# Designing a minibinder for corrinoid adenosyltransferase

Our target is a bacterial corrinoid adenosyltransferase.

Target sequence: MGHRLSKIYTRTGDQGTTGLGNQQRVPKDHPRVEAIGTIDELNALLGLLLAHPLPTPLHQAITSIQHQLFDLGGELSIPPAHIIEADQVQALERQLDTLNEKLPPLKEFILPGGAIAASLCHLARVTCRQAERRLVTLSKEEAINPESLKYLNRLSDLLFVMARELNRAEGVTEILWEKSQTRIKP

Starting binder: SDAERQTLVSRTQKLILVALEAFGVNDADRDEVREYAEEIVDASGGGDAMFIKSEAAEVVDMLVERHAQ

Modelled complex:
């Protein structure tokens, strides 16, 4: 059983498969691999967002989220590990409530955009929703940590509120959806 | 930075330890696992998350197999 690490990553991946930590081999497009990849993509987008100047509280919150997304991707990579816990979901909820409380209520849907940081945050939000969908797909086939699904759902809501705060902090007015042919009553 | 490296090492160590517990290995040597985590992170070329997770999975498999002996 020589040097598993060096042999596995150089040869077995060439056949379009990858290893999971439970000694399974799966196709690289397996729902679990797709979920891990989308979590990694989300985390890279948050890294891009952090490369832009942000208010210190948001910078700290997003950095914390990056660590938690690493943990989430890690637990998906090594089933049946469960790392995401209920208190981390509750922390997202508290952050969301705190930020949302300070923002004016929305009367209409907003278009994603505005300041560069807010626009990146909206992109991260929709990528987070994609990651959630991939985790739902996986959950139909394999047991997953239910706190991780809750985490992604809450995170997408928090990113929406953060995008709103980023526009407010830069003095950029959010663009509201405007009816062209019909109206949607608030 | 060295602080960012240490954070990533600690996260990798935690991943390996939690996974070992899930496989029934509850008495893992935390210092040994940290040494593996350091090697993985240093080999990752600046924190490639997919590389780190794949290598962590291999370390878990090795240590689970070792424990069963």

Every structure and every shift in binding here is a computed prediction, not a laboratory measurement.

## 1. R11I+E65N

We begin with R11I+E65N, and the binder is predicted to hold more loosely than the starting design. Helix 1 gives up a positive charge and helix 3 a negative one. Neither design can be placed reliably on the target, so we have no contacts to explain the loss.

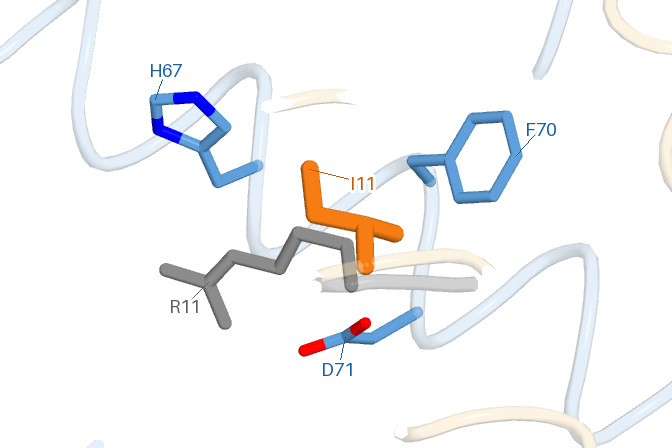
R11I near target H67, F70 and D71, with the old side chain in gray, the new one in orange and target residues in blue. In every panel, a dashed line is a polar contact in that particular model; the text follows the consensus of the predictions, so the two can differ.

## 2. T12V+A22S+E58Y+D61E

T12V+A22S+E58Y+D61E comes back with a predicted loss of affinity against the start. Helix 1 loses one hydroxyl and gains another, while helix 3 trades an acid for a ring and lengthens a second acid. The binding geometry remains too uncertain to tell us which matters.

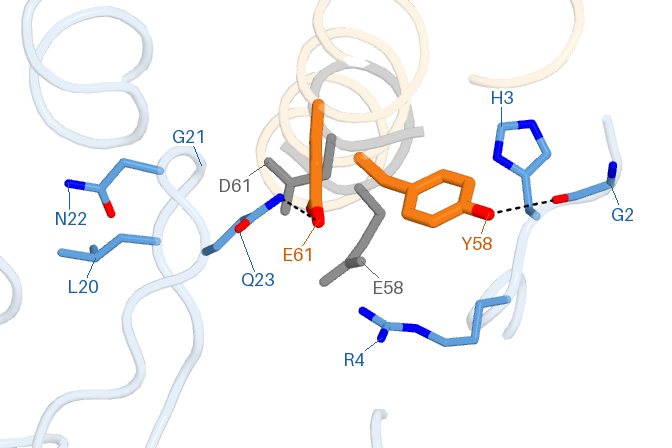
D61E and E58Y, with target R4, L20, G21, N22 and Q23.

## 3. A49K+V60I

Judged against the start, A49K+V60I is expected to diminish binding. Both changes enlarge side chains on helix 3, and one adds a charge, but we cannot say what they meet on the target.

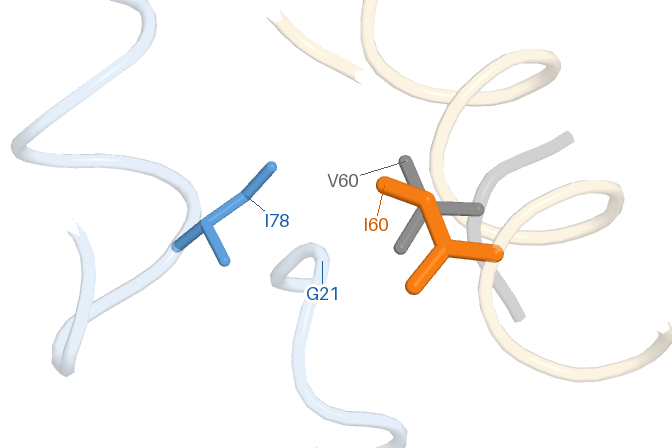
V60I, with target G21 and I78.

## 4. E55K

In our calculations, E55K leaves binding about unchanged. It reverses a charge on helix 3, yet the binder still finds no clear placement. We keep the starting design.

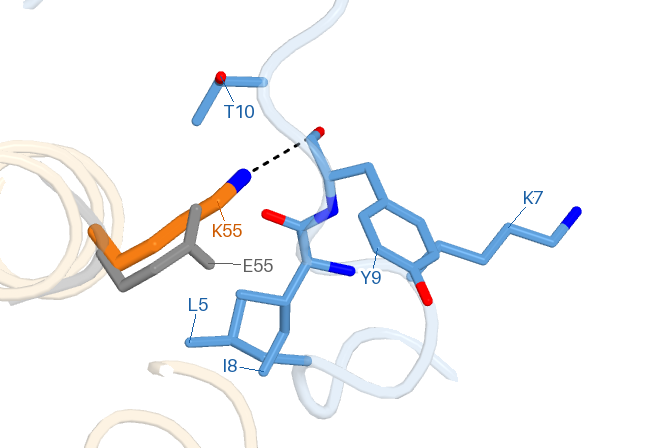
E55K, with target L5, K7, I8, Y9 and T10.

## 5. E65Q

Carrying E65Q, the binder forms a modelled interaction that roughly matches the starting one. An acid late in helix 3 becomes an amide of similar size. The placement stays unresolved, and the change is not kept.

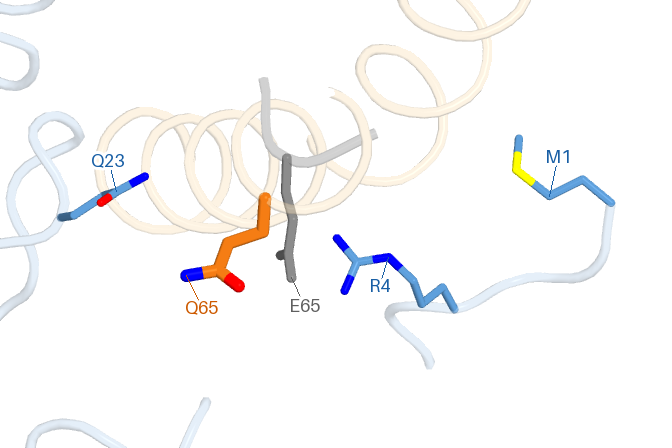
E65Q, with target M1, R4 and Q23.

## 6. A49F+K53E+A56V+V60M

With A49F+K53E+A56V+V60M, we expect a looser binder than the start. Helix 3 gains hydrophobic bulk and reverses its charge at position 53. Without a trustworthy complex, the cause stays open.

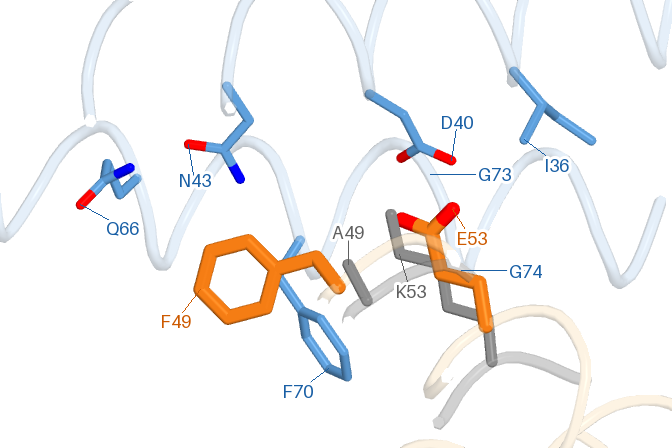
K53E and A49F, with target I36, D40, F70, G73 and G74.

## 7. R11K+A19V

R11K+A19V is flagged for lower predicted affinity than the start. These helix 1 changes look conservative, one preserving charge and the other staying nonpolar, and again no dependable contacts account for the result.

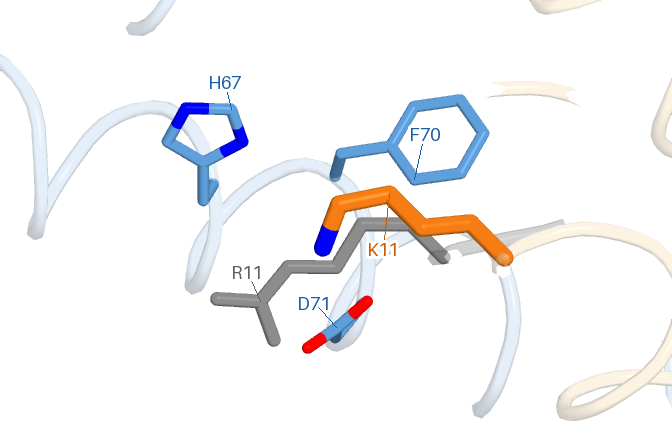
R11K, with target H67, F70 and D71.

## 8. Q6E+K14R+E58K+M62E

Compared with the start, Q6E+K14R+E58K+M62E reduces computed binding. Charges are redistributed over helices 1 and 3 without settling the binder onto a site. Our starting sequence is still the best design so far.

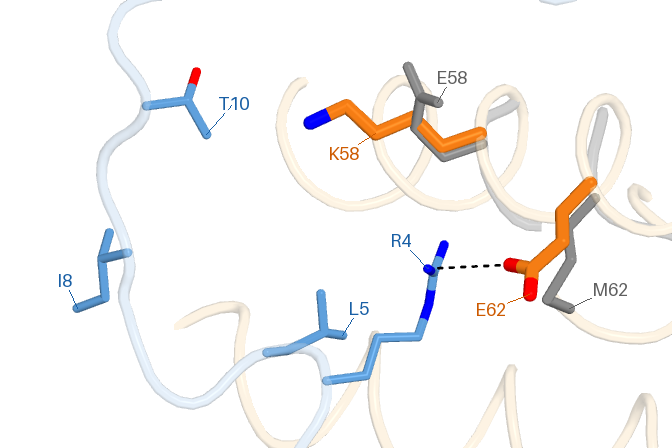
E58K and M62E, with target R4, L5, I8 and T10.

## 9. F23N+K53Y

F23N+K53Y is predicted to strengthen binding greatly, and now we have an interface to look at. On binder helix 3, Y53 lies against target I36, F70, G73, G74 and S77, and hydrogen bonds to the backbone of F70. On helix 1, binder N23 only grazes target N22 and P80.

Why might tyrosine suit this spot? Glycines leave room on a helix surface, so a flat ring can lie close while its hydroxyl reaches the backbone. That suggests a major role for Y53, although the paired changes prevent us from assigning credit. We carry both forward.

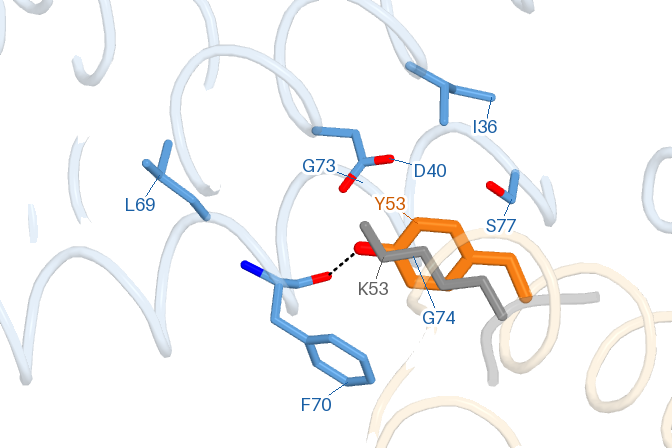
K53Y, with target I36, F70, G73, G74 and S77.

## 10. R11S+E32K+A43Q+F51Y

Carrying R11S+E32K+A43Q+F51Y, the binder has a weaker predicted interaction than the best design so far. On helix 1, binder R11 rests against target H67 and F70 and forms a salt bridge with D71. Short, neutral serine keeps only the F70 contact, a plausible source of the loss.

Elsewhere, binder positions 43 and 51 trade faint contacts with target I8 for contacts with L5, firmer in the case of Q43. Binder position 32 has no lasting contact either way.

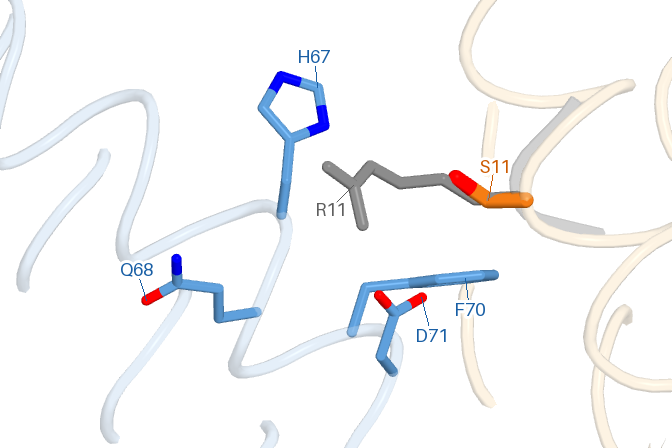
R11S, with target H67, F70 and D71.

## 11. I52L+A57V+V60P+D61L

With I52L+A57V+V60P+D61L, all on helix 3, the binder is modelled as far looser than the best design so far. Binder position 52 keeps target F70, while position 57 moves from target I78 to L20, G21 and S77. Binder P60 loses target I78, and L61 loses the aspartate's hydrogen bonds to the backbone of target N22 and Q23. Helix 1 contacts also rearrange.

Proline lacks the backbone hydrogen that a helix relies on, so it is a natural suspect, though it is not tested alone.

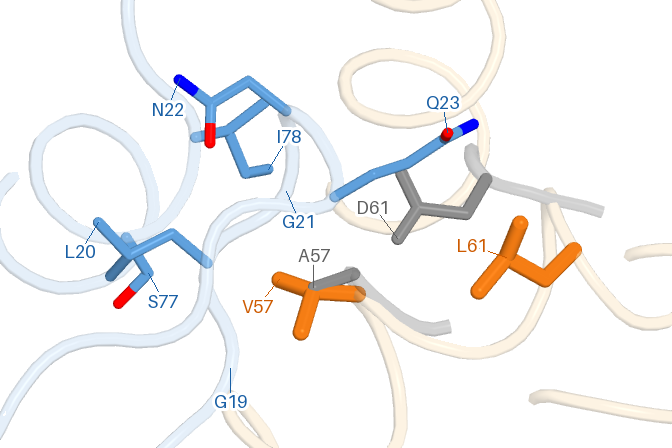
A57V and D61L, with target L20, G21, N22, Q23, S77 and I78.

## 12. E32V+E39L+V60I+D61S

E32V+E39L+V60I+D61S brings a predicted gain in affinity, and we keep all four changes. On binder helix 2, position 32 still has no stable partner, while position 39 switches from target L5 to R4. On helix 3, position 60 moves from target I78 to G21. Binder S61 hydrogen bonds to target Q23, replacing the aspartate's bonds to the target backbone.

Meanwhile, binder N23 gains a hydrogen bond to the backbone of target G21, and binder V18 reaches target I78 as helix 1 leaves A81 and I83. A better fit around the target's G21 loop may outweigh a new, unfavorable approach of binder D48 to target D40.

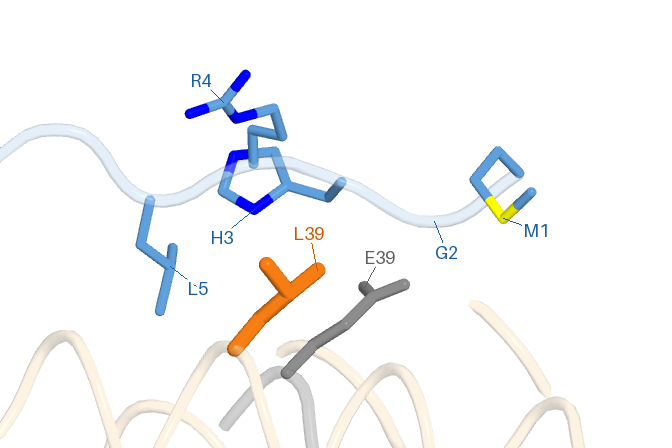
E39L, with target M1, G2, H3, R4 and L5.

## 13. T7N

Judged against the best design so far, T7N improves predicted binding. Here we can credit a single change. On helix 1, threonine only brushes target H67, whereas asparagine hydrogen bonds to it, probably because its amide reaches farther. The gain comes even though binder A43 loses target L5 and binder F51 loosens its hold on target I8 and Y9. We carry N7 forward.

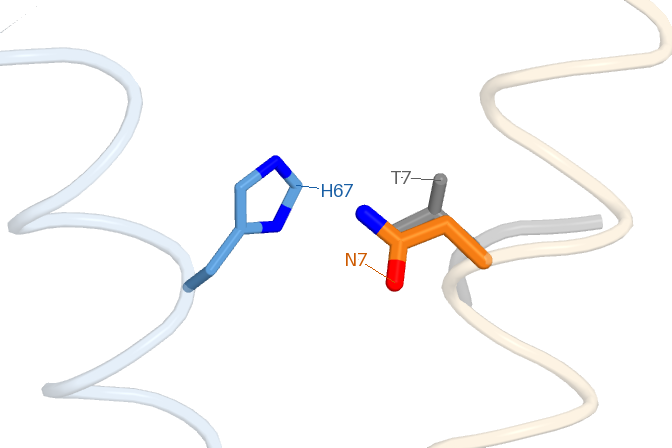
T7N, with target H67.

## 14. S10N+A49S+I60V+S61D

In our calculations, S10N+A49S+I60V+S61D weakens binding sharply. Binder position 10 stays out of steady contact, and S49 keeps target F70 while adding a hydrogen bond to D40. Binder V60 returns to target I78, and D61 regains the backbone of target N22 and Q23.

But the whole binder shifts. Its N23 and Y53 lose hydrogen bonds to the backbones of target G21 and G74, respectively, and its V18 leaves target I78. The new bonds apparently cannot make up for the lost fit.

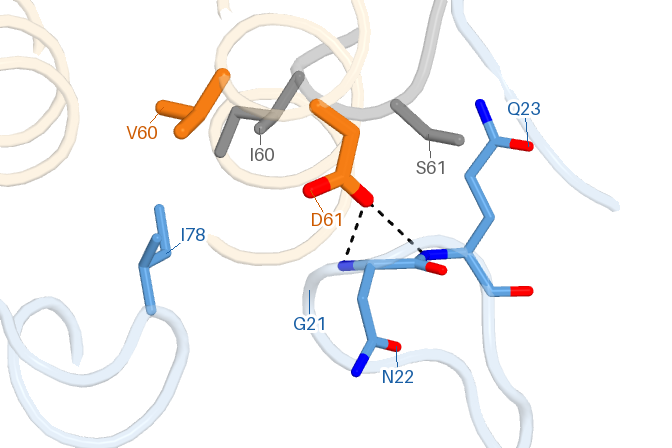
S61D and I60V, with target G21, N22, Q23 and I78.

## 15. D2E+E58K+S61D+H67A

Carrying D2E+E58K+S61D+H67A, the binder forms a much weaker computed interaction than the best design so far. On helix 3, binder E58 makes a salt bridge with target R25. Lysine cannot pair with that positive charge and merely skims target T10 and T12.

The broken bridge is a likely contributor, but so may be binder D61, although it sits closer against target Q23 than serine does. Binder positions 2 and 67 make no persistent contact before or after.

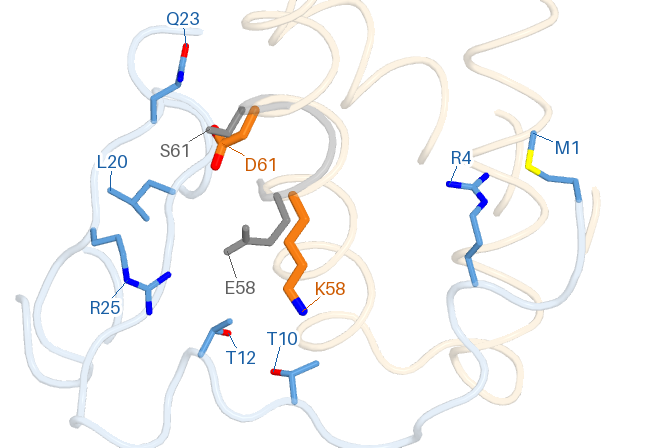
E58K and S61D, with target T10, T12, Q23 and R25.

## 16. R11Q+N23L

With R11Q+N23L, both on helix 1, we expect a far looser binder than the best design so far. Binder Q11 hydrogen bonds to target H67 and still touches F70, but the salt bridge to D71 is gone. Binder L23 leans on target N22, and its nonpolar side chain cannot replace asparagine's hydrogen bonds to target Q23 and the G21 backbone. Either loss could matter.

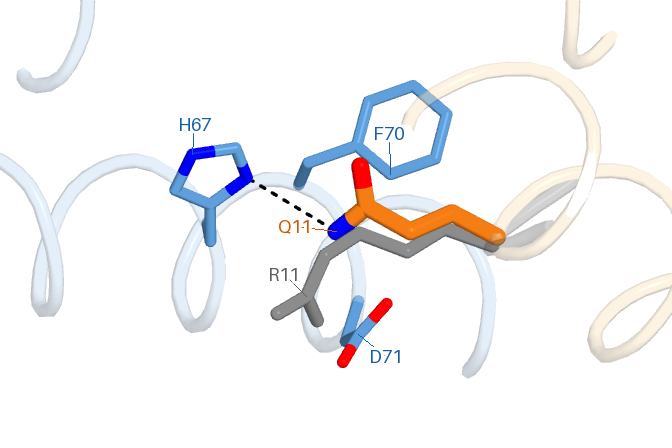
R11Q, with target H67, F70 and D71.

## 17. R11K+F51I

R11K+F51I is flagged for a large predicted loss of affinity. Binder K11 keeps target H67, F70 and the salt bridge to D71, losing only the close packing against D71. On helix 3, binder position 51 is marginal either way, grazing target I8 and T10 before and just I8 after. Binder A43 and E55 even gain contacts.

Perhaps arginine's broad, flat tip fits better than lysine's, but the contacts do not explain so large a drop.

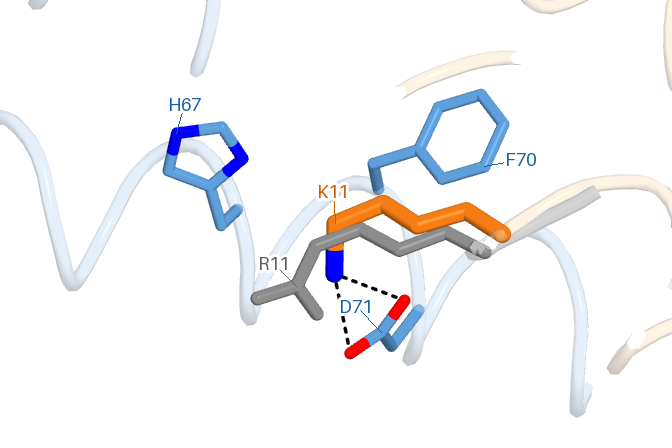
R11K, with target H67, F70 and D71.

## 18. V18I+A22E+M50F+F51L

Against the best design so far, V18I+A22E+M50F+F51L diminishes modelled binding. On binder helix 1, I18 keeps target I78 and adds I83, while E22 settles against target A81. On helix 3, binder position 50 keeps target I36 but trades D40 for T18 and V33, and position 51 remains peripheral.

A rigid ring may suit this spot less well than flexible methionine, but the contacts show no clear cause.

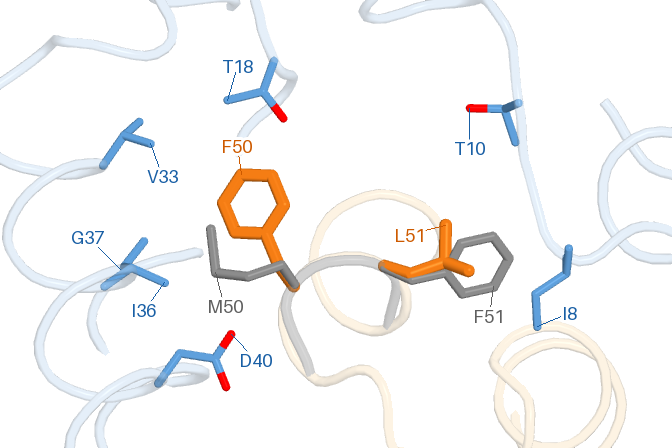
M50F and F51L, with target I8, T18, V33, I36 and D40.

## What this target wants from a binder

The best design overall is design 13, carrying T7N+F23N+E32V+E39L+K53Y+V60I+D61S. It has a confidently modelled interface and is predicted to bind far better than the start.

Final sequence: SDAERQNLVSRTQKLILVALEANGVNDADRDVVREYAELIVDASGGGDAMFIYSEAAEVISMLVERHAQ

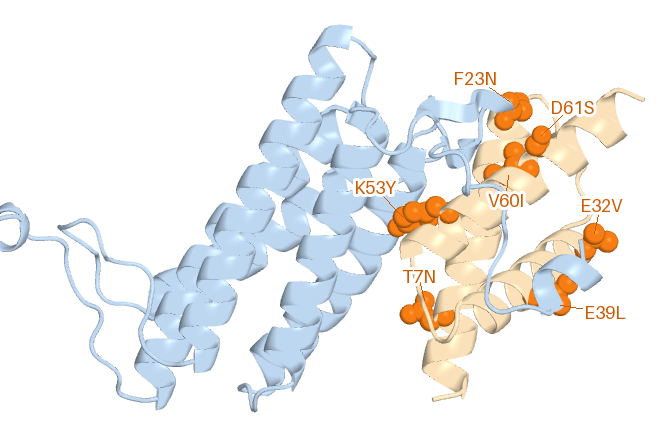
The whole final complex, with the target in pale blue, the binder in pale orange and side chains that differ from the start as orange spheres.

The predictions favor a tyrosine at binder position 53, lying over target G73 and G74 and hydrogen bonding to the backbone. Around it they favor nonpolar side chains: binder L8, A49 and I52 against target F70, binder L15, V18 and A19 against target I78, and binder M50 against target I36.

They also favor well-matched polar partners. Binder N7 hydrogen bonds to target H67, the only gain traced to a single change. Binder R11, E55 and E58 pair with target D71, R4 and R25, respectively. Along the target's G19 to Q23 stretch, the preferred design offers a hydrogen-bonding asparagine at 23, nonpolar residues at 57, 60 and 64, and a small serine at 61.

What should we avoid in the binder? The predictions disfavor designs that replace R11, even with lysine, reverse the charge at 58, put leucine at 23, restore aspartate at 61 or place proline in helix 3. Each warning comes from changes made in groups, so each remains an inference. Above all, the predictions favor preserving this fit over collecting extra contacts.